Scientist: The target is a bacterial YlxR family protein, with this sequence: MLERTCLACGRKTAKRELLRLSRTPEGVFVIDARQKLPGRGAYVCPTRACAELLQRKKGLHHGFRQQVPPEIYQRILDFVQETTMIGDNSAD

The starting nanobody, numbered sequentially along its chain, is: QVQLVESGGGLVQPGGSLRLSCAASRSISWSTRMGWYRQAPGKERESVASHRSYETPYYADSVKGRFTISRDNAKNTVYLQMNSLKPEDTAVYYCTTKDLFEEEVSWGQGTQVTVSS

Colleague: All structures and outcomes here are computed, and no statement about binding has been checked by experiment.

Scientist: What does Ser27Glu do in the binder's CDR1?

Colleague: It is computed to be favorable. The starting design has no reliable placement on the target, whereas Glu27 lies against target Arg16 and forms a salt bridge with it. That charge pair probably helps anchor the loop, and this variant becomes the parent.

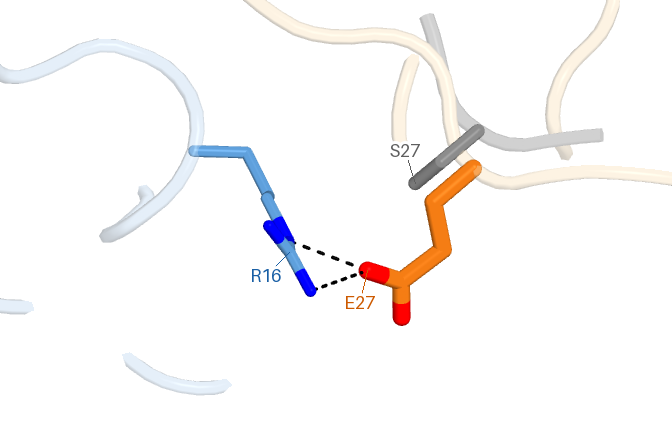
Ser27Glu beside target Arg16, with the old side chain in gray, the new one in orange and target residues in blue. Here and below, any dashes link polar atoms that lie close in one sampled model; only those that persist from model to model count as bonds in the text.

Scientist: How about Arg33Gly/Leu100Ala, in CDR1 and CDR3?

Colleague: The pair is computed to be strongly unfavorable. In the parent, Arg33 touches target Asn89 and Leu100 rests against target Thr83 and Ile86. With both side chains cut back, the binder has no dependable pose. Lost contact surface is a likely cause, though either substitution could be responsible.

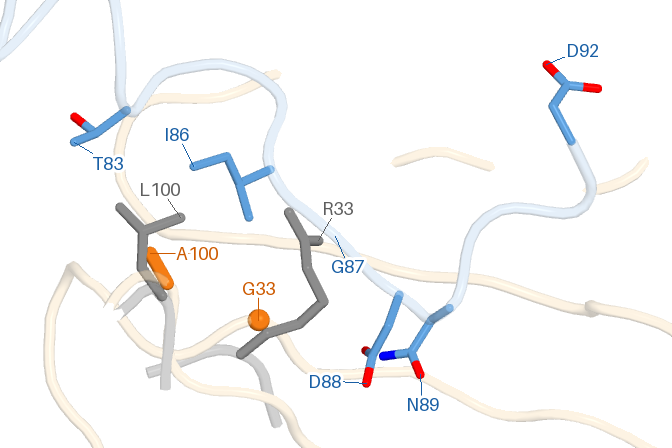
Arg33Gly/Leu100Ala with target Thr83, Ile86, Gly87, Asp88, Asn89 and Asp92.

Scientist: And Glu27Gln/Arg33Glu?

Colleague: That is computed to be very unfavorable, and the placement becomes uncertain. Glutamine lacks the charge for the salt bridge to target Arg16, while Glu33 would bring a negative charge near target Asp88 and Asp92. Both could hurt.

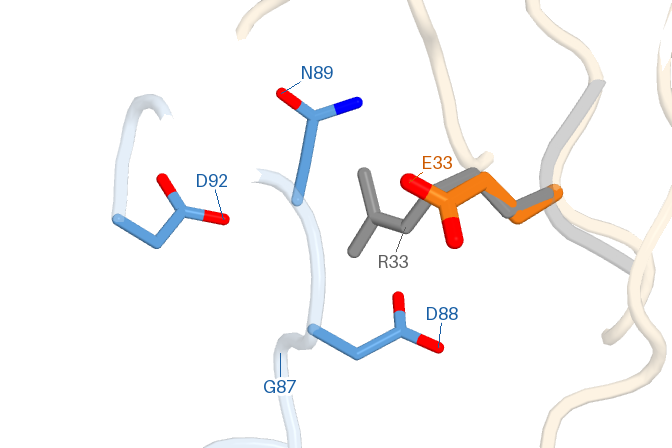
Arg33Glu laid onto the parent's pose, with target Gly87, Asp88, Asn89 and Asp92.

Scientist: What happens with Lys98Arg/Leu100Glu in CDR3?

Colleague: The computed effect is highly unfavorable, with no trustworthy pose. The binder's Lys98 has no persistent target contact, but Leu100 meets target Thr83 and Ile86. A carboxylate may suit that largely nonpolar patch poorly, although the arginine cannot be ruled out.

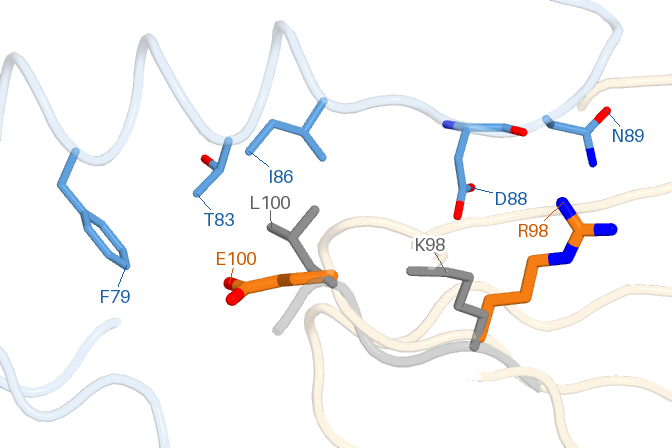
Lys98Arg/Leu100Glu laid onto the parent's pose, with target Phe79, Thr83, Ile86, Asp88 and Asn89.

Scientist: Where does Thr56Ala/Phe101Leu come out?

Colleague: It is computed to be favorable and is carried forward. Neither residue at CDR2 position 56 holds a steady target contact. In CDR3, Leu101 keeps the phenylalanine's contact with target Ala33 and its backbone hydrogen bond to target Arg34, but gives up target Phe79 and Thr83. The binder's Leu100 also leaves Thr83. These losses don't explain the gain.

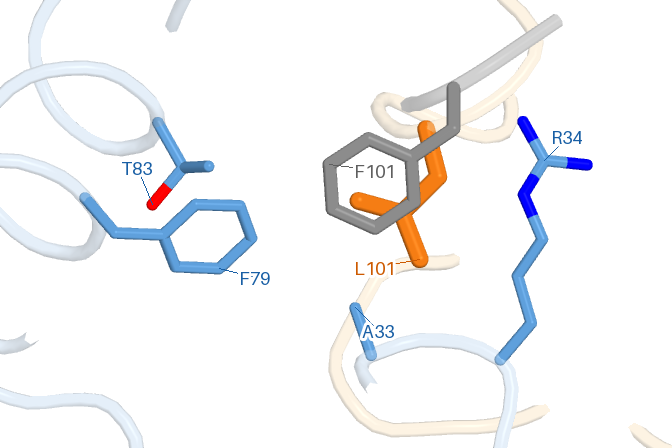
Phe101Leu with target Ala33, Arg34, Phe79 and Thr83.

Scientist: What about Ser29Lys in CDR1?

Colleague: It is computed to be sharply unfavorable. Ser29 sits against target Arg16, and with lysine no reliable pose emerges. A long, positive side chain next to that arginine plausibly brings both crowding and repulsion.

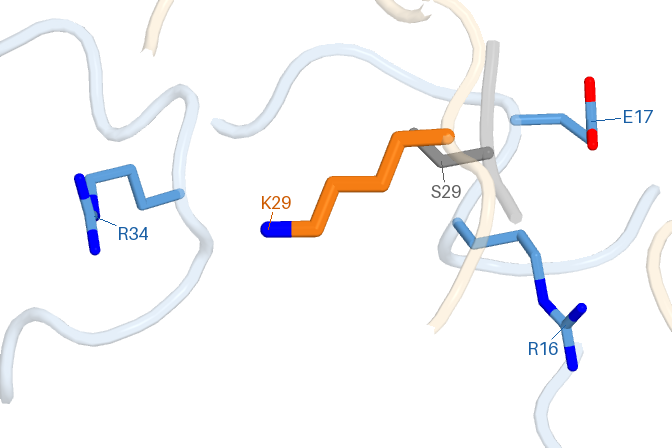
Ser29Lys with target Arg16, Glu17 and Arg34.

Scientist: How does Tyr54Met fare in CDR2?

Colleague: This one is computed to be unfavorable by a wide margin. Tyr54 hydrogen-bonds to the backbone of target Glu17 and lies against that residue and target Cys45, Pro46 and Thr47. Methionine offers neither the flat ring nor the hydroxyl, which may be why the binder no longer settles into a clear position.

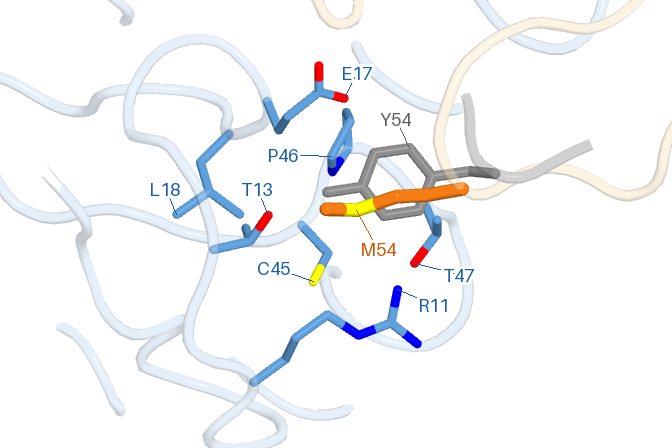
Tyr54Met with target Arg11, Thr13, Glu17, Leu18, Cys45, Pro46 and Thr47.

Scientist: And Arg33His?

Colleague: It is computed to be unfavorable. In the current parent, Arg33 hydrogen-bonds to the backbone of target Gly87 and touches target Asp88. Histidine only rests against Gly87, and although the binder's Leu100 regains target Thr83, that does not compensate. A shorter, mostly neutral side chain seems less suited to this acidic stretch.

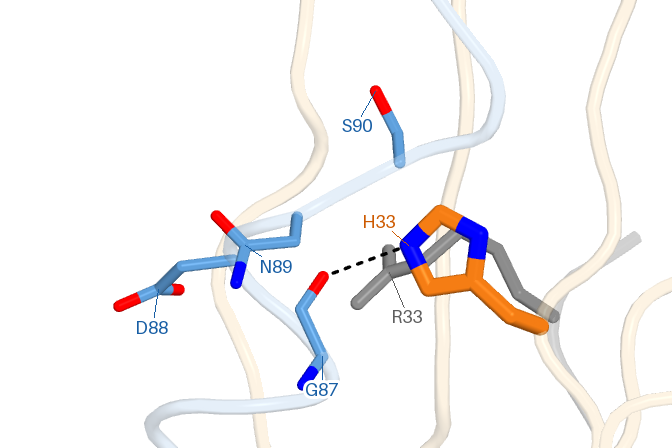
Arg33His with target Gly87, Asp88, Asn89 and Ser90.

Scientist: What comes of Glu27Ser/Ser53Glu?

Colleague: Together they are computed to be very unfavorable, leaving the pose unresolved. Ser27 cannot make the salt bridge to target Arg16. In CDR2, Ser53 hydrogen-bonds to target Glu17, so a glutamate there would put like charges together. Either could account for the result.

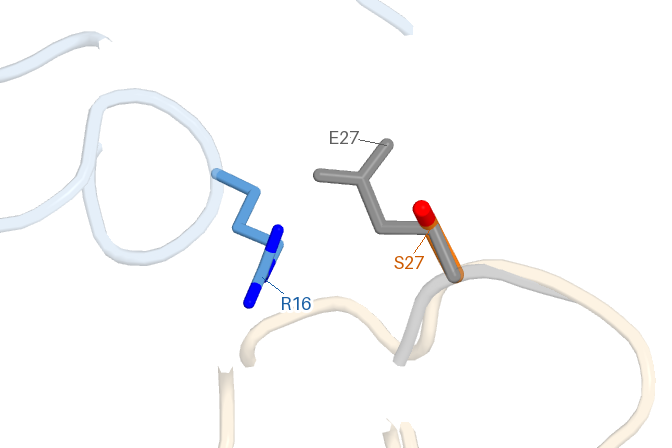
Glu27Ser laid onto the parent's pose, with target Arg16.

Scientist: How about Arg33Lys/Glu55Ile?

Colleague: This variant is computed to be favorable and becomes the parent. Lys33 hydrogen-bonds to the backbone of target Asp88 and Ser90, where arginine used Gly87. In CDR2, Glu55 has no lasting contact, whereas Ile55 meets target Thr84. The binder's Arg71 also gains a salt bridge to target Glu17, and its Leu100 touches target Thr83. Lysine's fit along the backbone and isoleucine's nonpolar surface may both contribute.

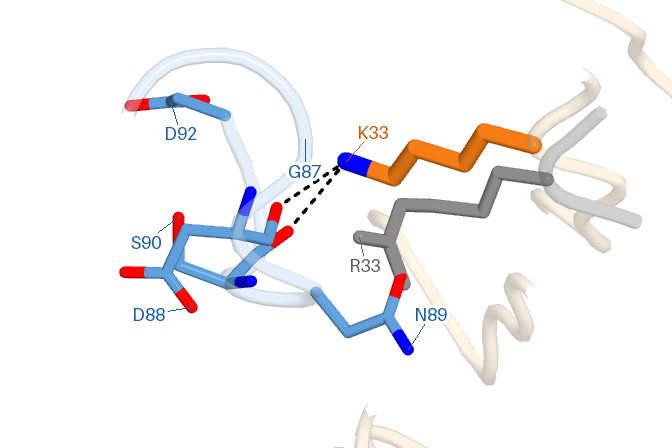
Arg33Lys with target Gly87, Asp88, Asn89, Ser90 and Asp92.

Scientist: What does Ser31Leu do in CDR1?

Colleague: It is computed to be favorable, so it is kept. Ser31 makes no steady contact, while leucine reaches target Ala33, a natural nonpolar partner. The binder's Trp30 gains target Leu19, and its Lys33 and Asp99 form salt bridges with target Asp92 and Arg34, respectively. Some links disappear: binder Ile28 to target Arg16, binder Arg71 to target Glu17, and binder Leu100 to target Thr83. The benefit may therefore come partly from a wider resettling.

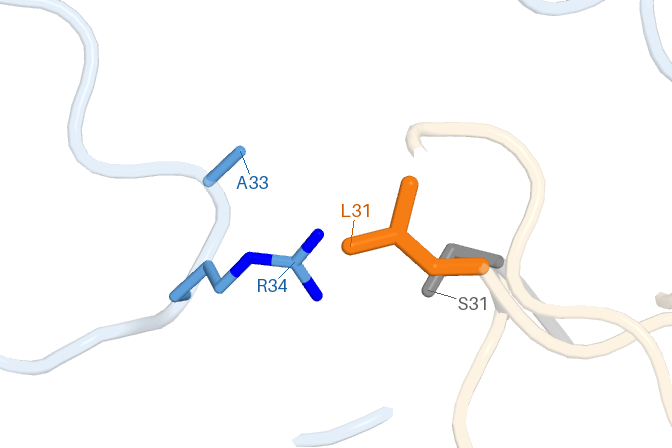
Ser31Leu with target Ala33 and Arg34.

Scientist: And Tyr58Ala/Asp99Gly, in CDR2 and CDR3?

Colleague: The computed outcome is strongly unfavorable. Tyr58 lies along target Asn89, Ser90 and Ala91, and Asp99 pairs with target Arg34. Neither replacement keeps a steady contact, and binder Lys33 loses its salt bridge to target Asp92. Two separate patches probably weaken at once.

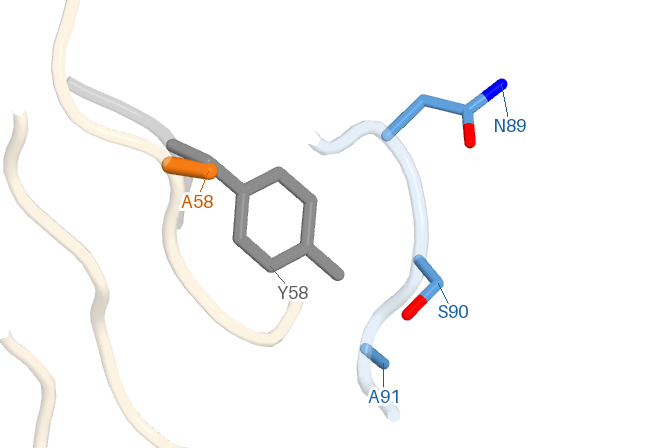
Tyr58Ala with target Asn89, Ser90 and Ala91.

Scientist: What about Leu31Asp/Tyr58Ala?

Colleague: It is computed to be highly unfavorable. Asp31 trades the contact with target Ala33 for a salt bridge to target Arg34, and binder Arg71 pairs with target Glu17 again. However, Ala58 lets go of target Asn89 through Ala91, while the binder's Ser29, Ser47 and Arg52 lose contacts with target Arg16, Ala91 and Gly87, respectively. The new charge pairs apparently cannot replace that much close contact.

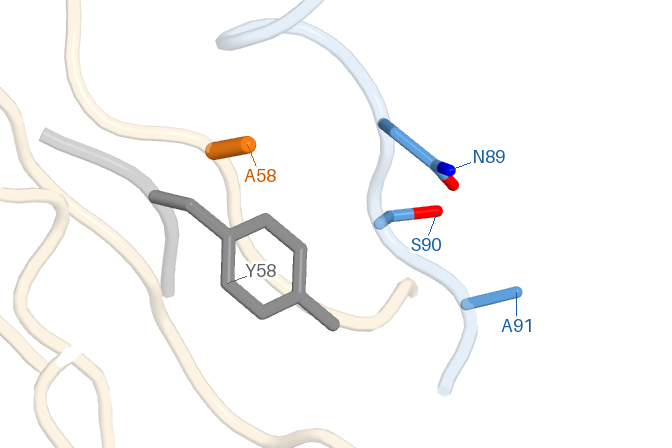
Tyr58Ala with target Asn89, Ser90 and Ala91.

Scientist: Does Ser29Asn make a difference?

Colleague: It is computed to be roughly neutral, and the parent stays. Asparagine rests against target Arg16 as serine does, and binder Arg71 gains the salt bridge to target Glu17 with no clear benefit. Taken with the lysine result, this suggests a site that accepts small, uncharged polar residues.

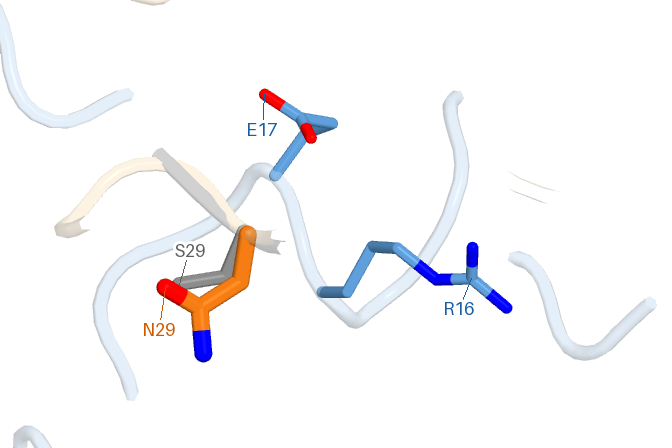
Ser29Asn with target Arg16 and Glu17.

Scientist: How does Leu101Gln turn out?

Colleague: Its computed effect is unfavorable, and large. In this parent, Leu101 touches target Arg34 and Phe79, and glutamine keeps only Arg34. Binder Ile28 regains a backbone hydrogen bond to target Arg16, but binder Ser47 and Tyr54 lose close contact with target Ala91 and Glu17, respectively. A polar amide is probably a poorer neighbor than leucine for the Phe79 ring.

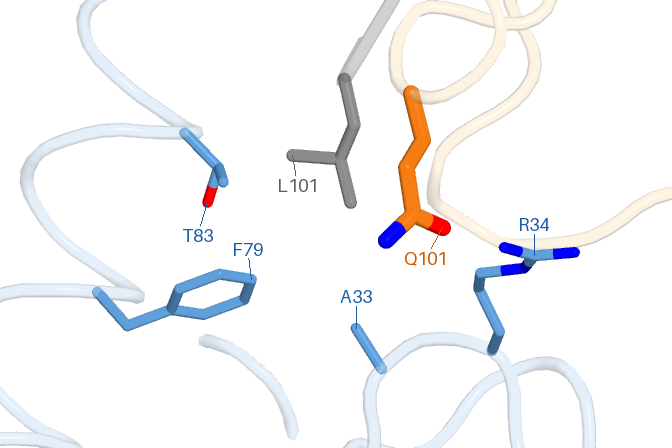
Leu101Gln with target Ala33, Arg34, Phe79 and Thr83.

Scientist: And Ser53Ile?

Colleague: That is computed to be very unfavorable. Isoleucine still touches target Glu17 but cannot supply serine's hydrogen bond, even though binder Tyr54 gains one to target Arg11. Covering a carboxylate with a nonpolar group while removing its partner is likely costly.

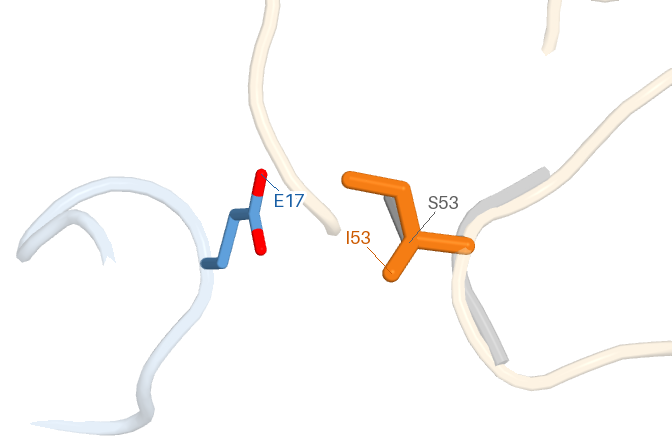
Ser53Ile with target Glu17.

Scientist: What happens with Glu27Ser/Leu101Phe?

Colleague: The combination is computed to be strongly unfavorable. Ser27 stays against target Arg16 without the salt bridge, and Phe101 keeps target Phe79 but exchanges Arg34 for Thr83. Binder Asp99 loses its salt bridge to target Arg34, and binder Lys33 its hydrogen bond to target Asp88. The binder's Leu100 shifts from target Gly87 to Thr83, and its Ile55 picks up target Thr84. The lost polar links seem to outweigh the added contacts.

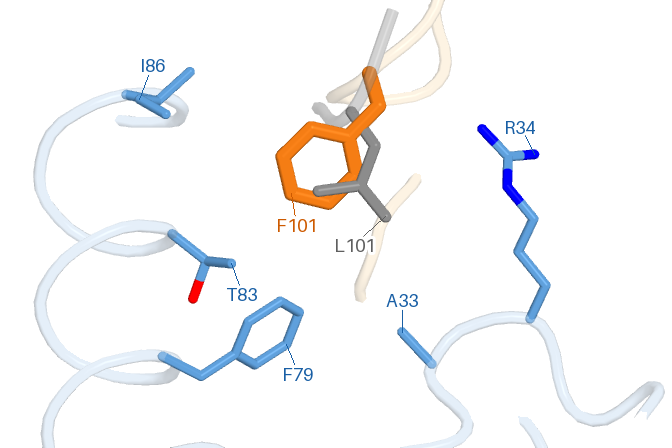
Leu101Phe with target Ala33, Arg34, Phe79, Thr83 and Ile86.

Scientist: What about Arg52Tyr/Tyr58Trp in CDR2?

Colleague: It is computed to be unfavorable to a large degree. Arg52 hydrogen-bonds to the backbone of target Thr83, Thr84 and Gly87, at a helix end where exposed carbonyls suit a positive side chain. Tyr52 merely touches Gly87, and Trp58 loses the tyrosine's hold on target Asn89 through Ala91. Binder Tyr54 and Ile55 gain target Arg11 and Thr84, respectively, but evidently not enough to offset those losses.

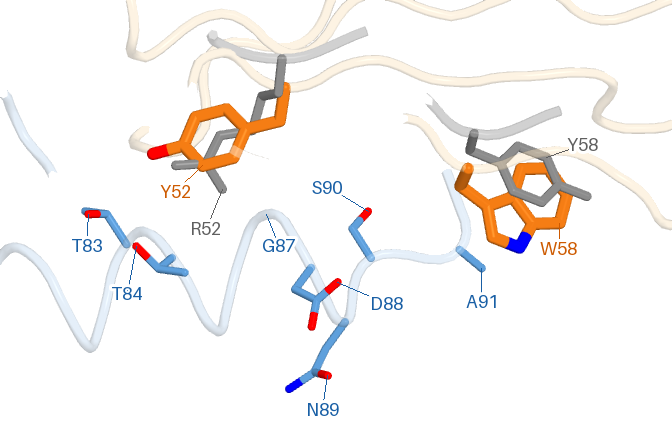
Arg52Tyr/Tyr58Trp with target Thr83, Thr84, Gly87, Asp88, Asn89, Ser90 and Ala91.

Scientist: And Ala56Thr/Leu101Phe?

Colleague: This pair is computed to be unfavorable. Position 56 makes a backbone hydrogen bond to target Asn89 with either side chain, while Phe101 keeps target Phe79 but loses Arg34. The binder's Leu100 again moves from target Gly87 to Thr83, and its Ile55 gains target Thr84. The bulkier ring may reposition CDR3, though threonine could contribute. The drop is smaller than with Glu27Ser/Leu101Phe, consistent with Glu27 mattering.

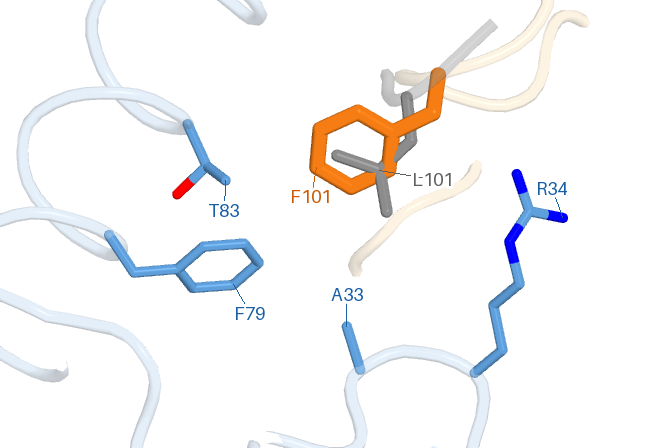
Leu101Phe with target Ala33, Arg34, Phe79 and Thr83.

Scientist: Which design comes out best overall?

Colleague: The one carrying Ser27Glu/Ser31Leu/Arg33Lys/Glu55Ile/Thr56Ala/Phe101Leu. It is computed to be far more favorable than the start, with a confidently modelled interface. Its sequence is: QVQLVESGGGLVQPGGSLRLSCAASREISWLTKMGWYRQAPGKERESVASHRSYIAPYYADSVKGRFTISRDNAKNTVYLQMNSLKPEDTAVYYCTTKDLLEEEVSWGQGTQVTVSS

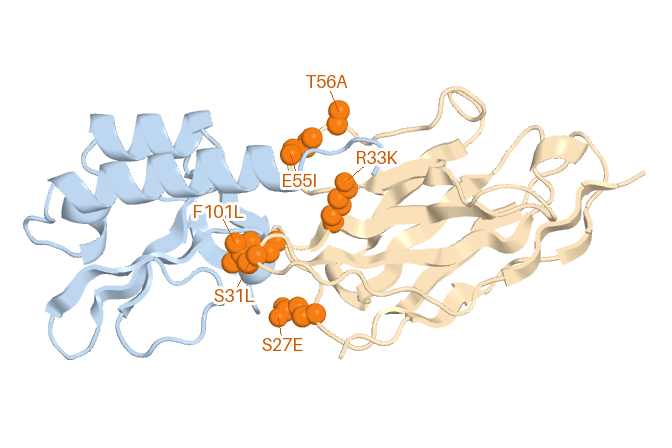
The whole final complex, with the target in pale blue, the binder in pale orange and the side chains that differ from the start as orange spheres.

Scientist: So what does this target want from a binder?

Colleague: Around target Arg16 and Glu17, the predictions favor an acid at binder position 27, a small neutral residue at 29, a small hydrogen-bonding side chain at 53 and tyrosine at 54. The binder's Trp30 lies against target Glu17 through Leu19, Pro46, Phe79 and Thr83, and its Asn73 hydrogen-bonds to target Arg16 and Glu17, though neither is varied.

Near target Ala33, Arg34 and Phe79, they favor leucines at binder positions 31 and 101, with binder Asp99 and Glu102 pairing with the arginine. Along target Thr83 through Asp92, the favored binder offers positive Lys33 and Arg52 to the backbone, aromatic Tyr37 and Tyr58, and nonpolar Ile55 and Leu100. Support for individual residues there is weaker, since most change only in pairs and Tyr37 not at all.

The predictions argue against putting like charges together, placing a polar residue beside target Phe79, covering target Glu17 with a nonpolar one, and trimming side chains that lie closely against the target, even when a new salt bridge appears elsewhere.